# A nanobody against a plant palmitoyl-CoA hydrolase

The starting design is a nanobody that sits mainly on the β-strands of a palmitoyl-CoA hydrolase from Pentapetalae, possibly a single domain of the enzyme. All structures and binding effects here, however plausible, are predictions and have not been measured.

Target sequence: MDMVFAACKSILRYWFRAKGKLSDDQALHRCVVAYTSDLIFLQVSMNPHRRKNLKTRSVSLDHSMHFHRPVRADDWLLFAIYSPAAYNARGFVFGEIFNRKGEHVASATQEGLLRVLSSTIPPAASKL

Starting nanobody: QVQLQESGGGLVQPGGSLRLSCAASGRIFSDYFTSWFRQAPGKEREFVAVADFGSGGTFYADSVQGRFTVSRDDAKNTVYLQMNSLKPEDTAVYYCAIGDLRPGRPLYPYWGQGTQVTVSS

Folding the sequences together gives this model.
């Protein structure tokens, strides 16, 4: 039995941090990380359509975070993202967040609704 | 399956420069990044730099920012750490490690053997 494999990017990653120094309040750091992960997930859901220069609209339906270790949002964090499912204008992504030491500090999931609009995105308005 | 070899370490005076190399061999999956770490005697291993050129990212520990630079030669599967304006506190064994983002793995499953850098008068 032969297996067929698609040649595509299977793992996306983003390095991120807040600009400037934040207070030592862990709740603040967790909020910044949760907010940023939500924004990054939205970008991931739109990337295939942006590469086709299509105008899209998306909304988060469900976003979850699990913090495993203390985190600093003002130091570099690596968000590794896996997108295992998409069907009927819905996409599911999950990801792991690591600090610079390589420790797994948080896990995140999101389900979102994505609609491709009929018009194209002007090149100057595209962002990745 | 991946083997890493650091080289380029040695003894250097304060203010001097060294370039470390991390040569990778074996089966390398296509979506990886390379990081540099160091460990001084009696201290915990600490992060130095990350070279994630595919994601547009090179990032440095605050203690080396502006003095150290990472680069890559894709043809040789080699990542470099250029170390300028070296200080005695930079004395350590330097390690390279390959980052593996596939789920269910440690982030850095592959490490080199290390190369000694000594900065002294």
């Amino acid at each position: 039995m032969d297996m067929v494999f698609a040649a595509c990017k299977s793992i996306l990653r983003y390095w991120f941090r807040a600009k400037g120094k934040l207070s030592d309040d862990q709740a603040l750091h967790r909020c910044v990380v949760a907010y940023t992960s939500d924004l990054i997930f939205l970008q991931v859901s739109m990337n295939p359509h942006r590469r086709k220069n299509l105008k899209t609209r998306s909304v988060s339906l469900d976003h979850s975070m699990h913090f495993h270790r203390p985190v600093r949002a003002d130091d570099w964090l690596l968000f590794a993202i896996y997108s295992p499912a998409a069907y009927n204008a819905r996409g599911f992504v999950f990801g792991e967040i690591f600090n610079r030491k390589g420790e797994h500090v948080a896990s995140a999931t999101q389900e979102g609704l994505l609609r491709v609009l009929s018009s194209t995105i002007p090149p100057a308005a595209s962002k990745l | 399956q991946v083997q890493l070899q650091e080289s380029g370490g040695g003894l250097v005076q304060p203010g001097g420069s060294l370039r470390l190399s991390c040569a990778a061999s074996g089966r390398i999956f296509s979506d990886y990044f390379t990081s540099w770490f160091r460990q001084a005697p009696g201290k915990e291993r600490e992060f130095v730099a990350v070279a994630d050129f595919g994601s547009g990212g090179t990032f440095y520990a605050d203690s080396v920012q502006g003095r150290f630079t990472v680069s890559r030669d894709d043809a040789k599967n080699t990542v470099y750490l250029q170390m300028n304006s070296l200080k005695p506190e930079d004395t350590a064994v330097y390690y390279c490690a390959i980052g593996d983002l596939r789920p269910g793995r440690p982030l850095y499953p592959y490490w080199g053997q290390g190369t000694q850098v000594t900065v002294s008068s």

Numbering runs sequentially along each chain, without an antibody scheme. The binder's D31 and D52 form salt bridges with target R13, while its F33, V50 and F59 surround target W15. In CDR3, L101 touches target I11, R13 and A80, P103 rests on target Y82, and L107 meets target L78, F98 and G102. All replacements are in the binder.

## The CDR loops across the target's strands

If you make D31R + G57L + P103M in this binder, predicted binding goes up sharply. Position 31 in CDR1 trades its salt bridge with target R13 for a backbone hydrogen bond. In CDR2, L57 reaches target W15 and W76, where glycine made no steady contact. M103 touches target Y82 and F94 and forms a backbone hydrogen bond with Y82, while binder G104 gains one with target E96. Covering more aromatic surface plausibly helps, though no single replacement can take the credit. All three carry forward.

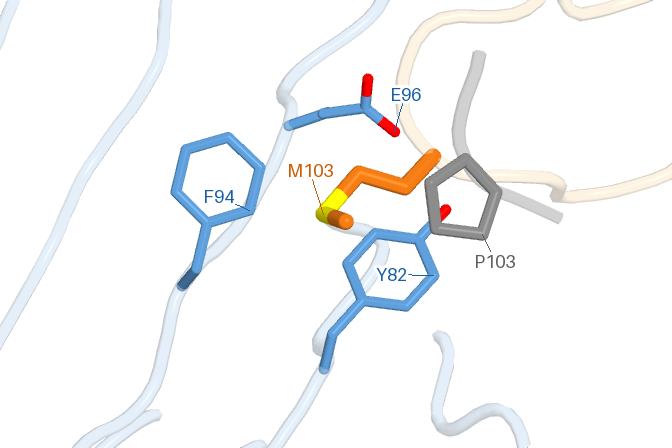
P103M beside target Y82, F94 and E96, with the old side chain gray, the new one orange and target residues blue. These views use one predicted model apiece and draw its polar contacts as dashes; the text follows the consensus of the predictions, so the two can differ.

Consider L57K + G104P + L107P, which is predicted to weaken binding greatly. No reliable pose emerges, so any explanation rests on the old contacts. Lysine brings charge to the tryptophan patch, proline restricts the backbone that bonded to target E96, and the leucine against target L78 and F98 disappears.

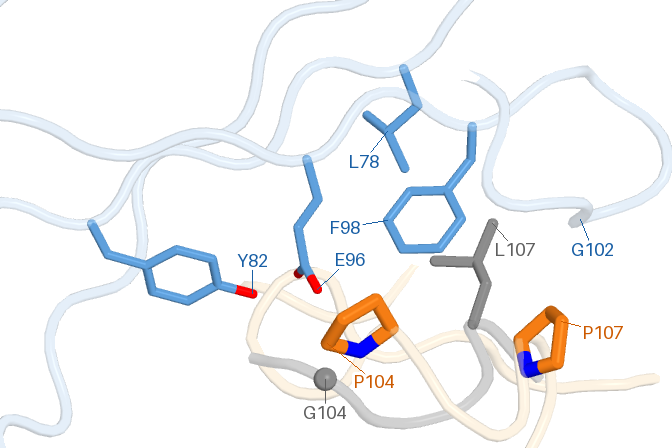
G104P and L107P laid onto the earlier pose, near target L78, E96, F98 and G102.

Against the best design so far, L57W + F59L is predicted to give a much poorer binder. W57 touches target A6 instead of the tryptophans. L59 keeps target W15 and W76 and adds A6, but loses R100. Binder F33 and D52 both lose contacts with target W15, suggesting a disturbed fit that a new salt bridge from binder D62 to target R17 cannot offset.

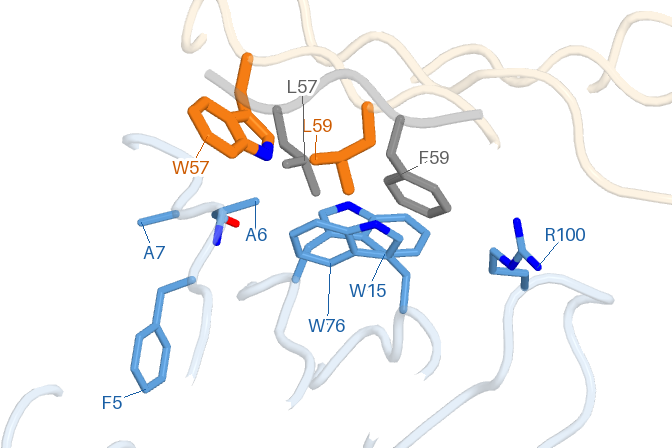
L57W and F59L near target A6, W15, W76 and R100.

If you make M103Y + Y108L, expected binding falls steeply. Methionine lay against target Y82 and F94, and Y108 against target G102. A rigid ring may fit poorly at 103, but the candidate has no dependable pose with which to check.

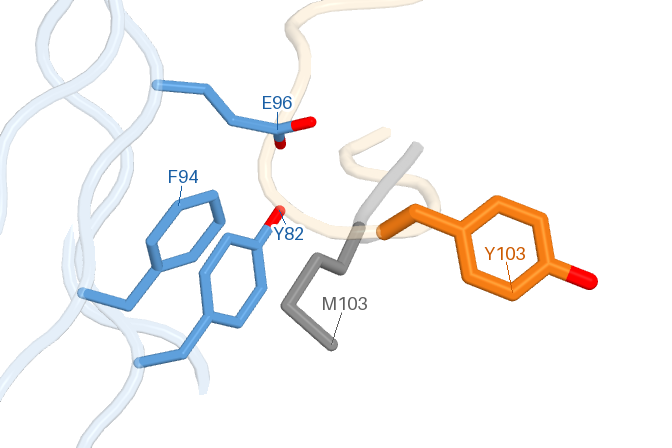
M103Y laid onto the earlier pose, beside target Y82, F94 and E96.

Consider Y32R + G54R + L107F, which makes modelled binding far worse. Again the placement is uncertain. Binder Y32 and G54 only grazed target R13, and arginines there could repel it. Phenylalanine may also crowd the leucine's site by target L78 and F98.

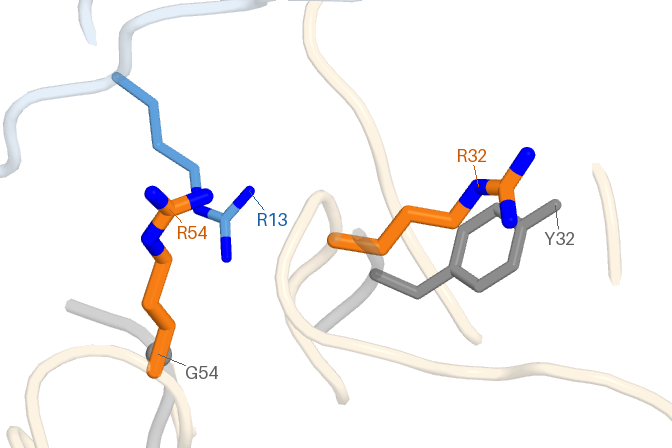
Y32R and G54R laid onto the earlier pose, near target R13.

Relative to the best design so far, G104N + L107F is predicted to bind far more weakly. The complex cannot be placed with confidence. Asparagine may hinder the backbone's approach to target E96. L107F has now appeared in two large setbacks, making it suspect, although it is never tested alone.

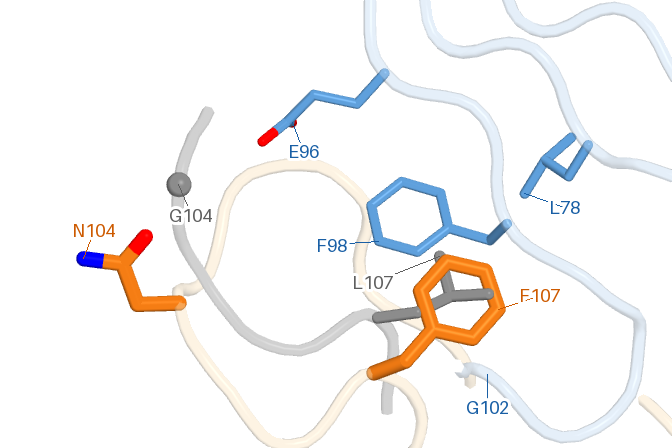
G104N and L107F with target L78, E96, F98 and G102.

## CDR3 and the surface from I11 to E96

If you make L101G + M103P, predicted binding goes up. G101 gives up leucine's packing against target I11, R13 and A80 and only skims the surface. Proline, back at 103, lacks methionine's hydrogen bond but lies across target A80, I81, Y82, F94 and E96. In CDR2, S55 gains target A6 and A7, and L57 gains A6.

The starting proline touched only target Y82, so its surroundings matter: removing the nearby leucine may let the loop settle closer. Both replacements are kept.

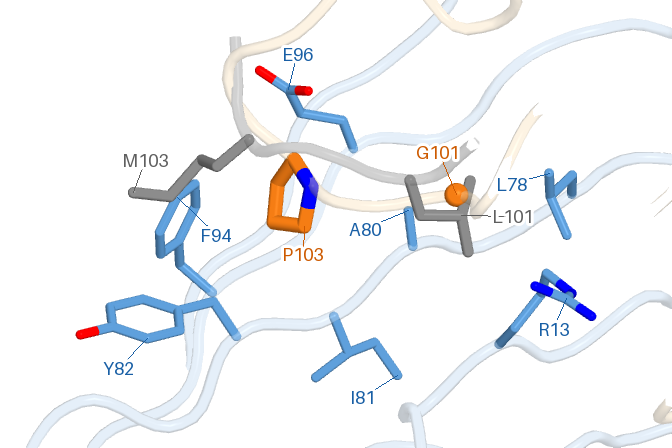
L101G and M103P among target R13, L78, A80, Y82, F94 and E96.

Consider R31N + G101L, which lowers predicted binding. N31 keeps the backbone hydrogen bond to target R13 and adds a bond to the backbone of target I11. L101 regains target I11 and R13, yet CDR2 loses its contacts with target A6 and A7. This fits the idea that bulk at 101 costs contact elsewhere, though R31N may contribute.

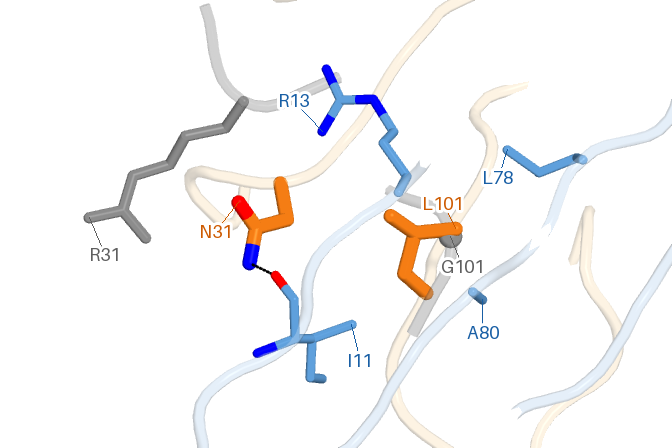
R31N and G101L near target I11, R13, L78 and A80.

Against the best design so far, G99S + P109R is predicted to give a better binder. Position 99 only brushes target R13 before and after, and neither residue at 109 makes steady contact. Binder R31 gains packing on target I11, while L107 loses target G102. These contacts do not clearly explain the gain; a change in CDR3 shape is one possibility. Both replacements carry forward.

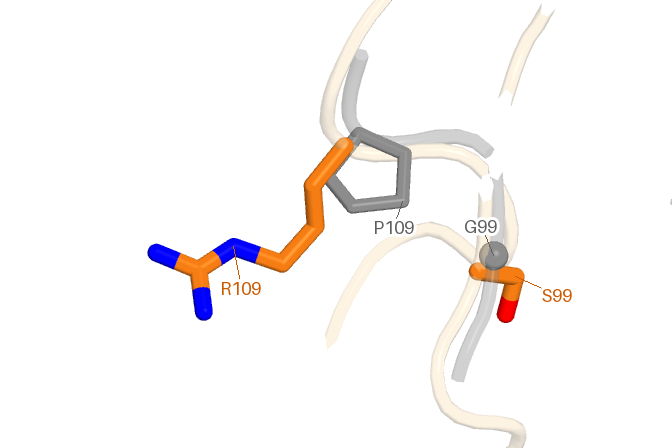
G99S and P109R, with no target residue close enough to be drawn.

## CDR2 near A6 and the tryptophans

If you make G54D + L57R, computed binding drops a long way. G54 lightly touched target A7, C8 and R13; aspartate only grazes R13 and forms no salt bridge. R57 still lies against target W15 and W76 but loses A6, and binder S55 loses target A6 and A7. Larger, charged side chains seem to hold the loop off this small-residue patch.

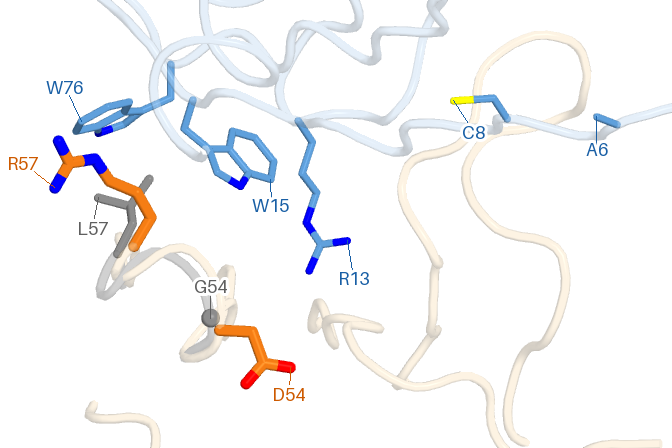
G54D and L57R near target A6, C8, R13, W15 and W76.

Consider S55I + L57V + P103K, which is expected to weaken binding severely. Position 55 leaves target A6, A7 and C8 for R13. The shorter V57 retains only target W15, and K103 holds none of proline's contacts. A new hydrogen bond from binder R105 to target H104 apparently cannot make up for the lost packing.

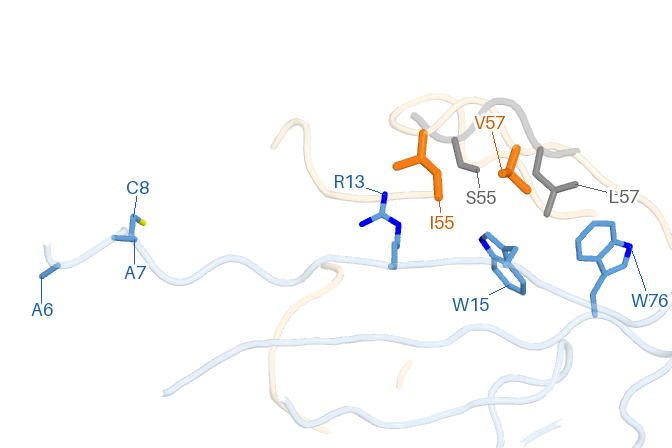
S55I and L57V near target A6, A7, C8, R13, W15 and W76.

## Around R13 and the neighboring strands

Compared with the best design so far, Y32F + S99H is predicted to leave a far poorer binder. Both positions remain at the fringe of target R13. The losses lie elsewhere: binder D100 drops its backbone hydrogen bond to target R13, and P103 loses target F94 and E96. The larger histidine or the missing tyrosine hydroxyl may shift CDR3.

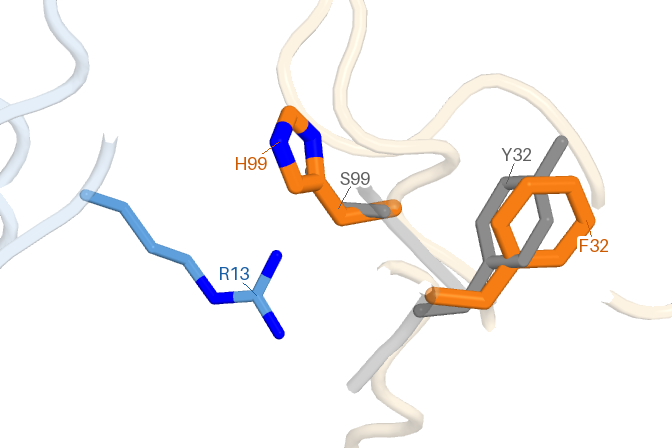
Y32F and S99H beside target R13.

If you make D100W + R102L, predicted binding goes down substantially. W100 makes no steady contact, so the backbone bond to target R13 is gone. Position 102 moves from light contact with target I11 and A80 to equally light contact with Y82 and E96. A side chain can evidently matter to a backbone bond, perhaps by shaping the loop.

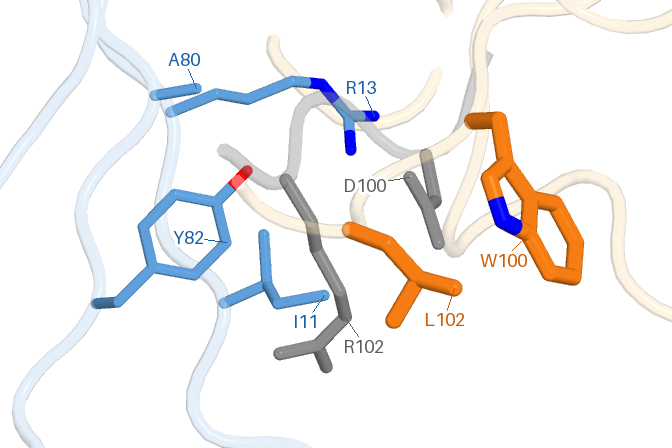
D100W and R102L near target I11, R13, A80 and Y82.

Consider G101Y + P103N, which makes expected binding much worse. Tyrosine packs against target I11 and A80, which is more than glycine managed. However, N103 loses proline's whole patch, and binder D100 loses its bond to target R13. Bulk at 101 and polarity at 103 are both plausible causes.

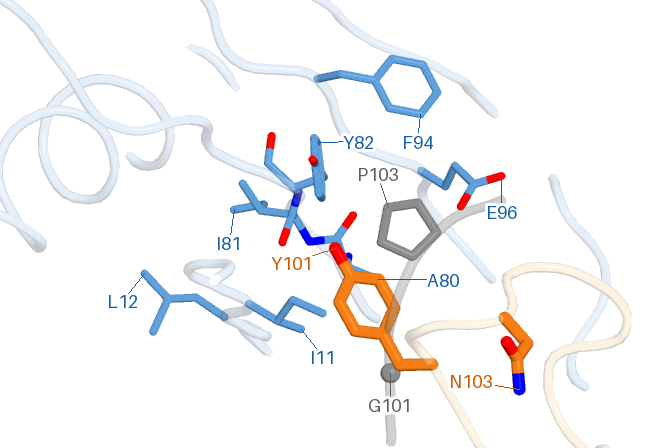
G101Y and P103N near target I11, A80, Y82, F94 and E96.

## The flank by W76 and F98

Against the best design so far, F59G + R105F is predicted to give a poorer binder. F59 covered target W15, W76 and R100, whereas glycine scarcely reaches W76. Position 105 stays peripheral near target F98, and binder R31 loses target I11. Removing the ring at 59 is the likelier cause.

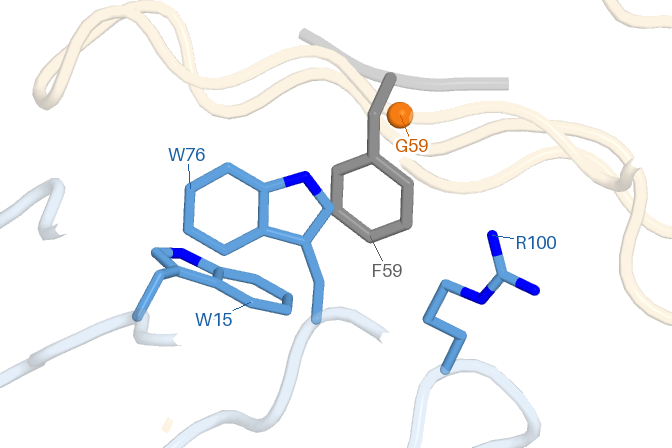
F59G beside target W15, W76 and R100.

## What this target wants

The best design overall carries D31R + G57L + G99S + L101G + P109R, with the original proline at 103. It has a confidently modelled interface and is predicted to bind far better than the start.

Final nanobody: QVQLQESGGGLVQPGGSLRLSCAASGRIFSRYFTSWFRQAPGKEREFVAVADFGSGLTFYADSVQGRFTVSRDDAKNTVYLQMNSLKPEDTAVYYCAISDGRPGRPLYRYWGQGTQVTVSS

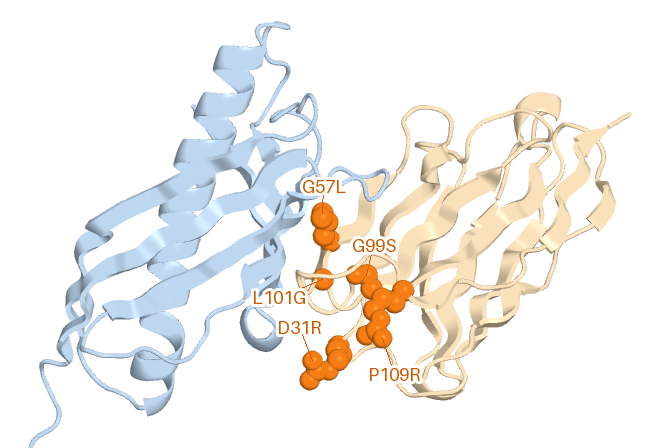
The whole final complex, with the target pale blue, the binder pale orange and side chains that differ from the start as orange spheres.

The predictions favor nonpolar cover for target W15, supplied by binder F33, V50, L57 and F59, with the last two also reaching target W76. Target R13 is held by a salt bridge from binder D52 and backbone hydrogen bonds from R31 and D100. Small residues at binder 54 and 55 suit the target's A6–C8 stretch.

In CDR3, they favor glycine at 101 paired with proline at 103, which lies over target A80, Y82 and F94. Glycine at 104 bonds to target E96, and leucine at 107 packs against target L78 and F98. S99 and R109 are favored as a pair, despite little direct contact.

The predictions argue against charge or a changed size at 57, losing the ring at 59, bulk at 54, 55 or 99–101, polar side chains at 103, and disturbing 104 or 107. Because these replacements come in groups, each single-position preference remains an inference.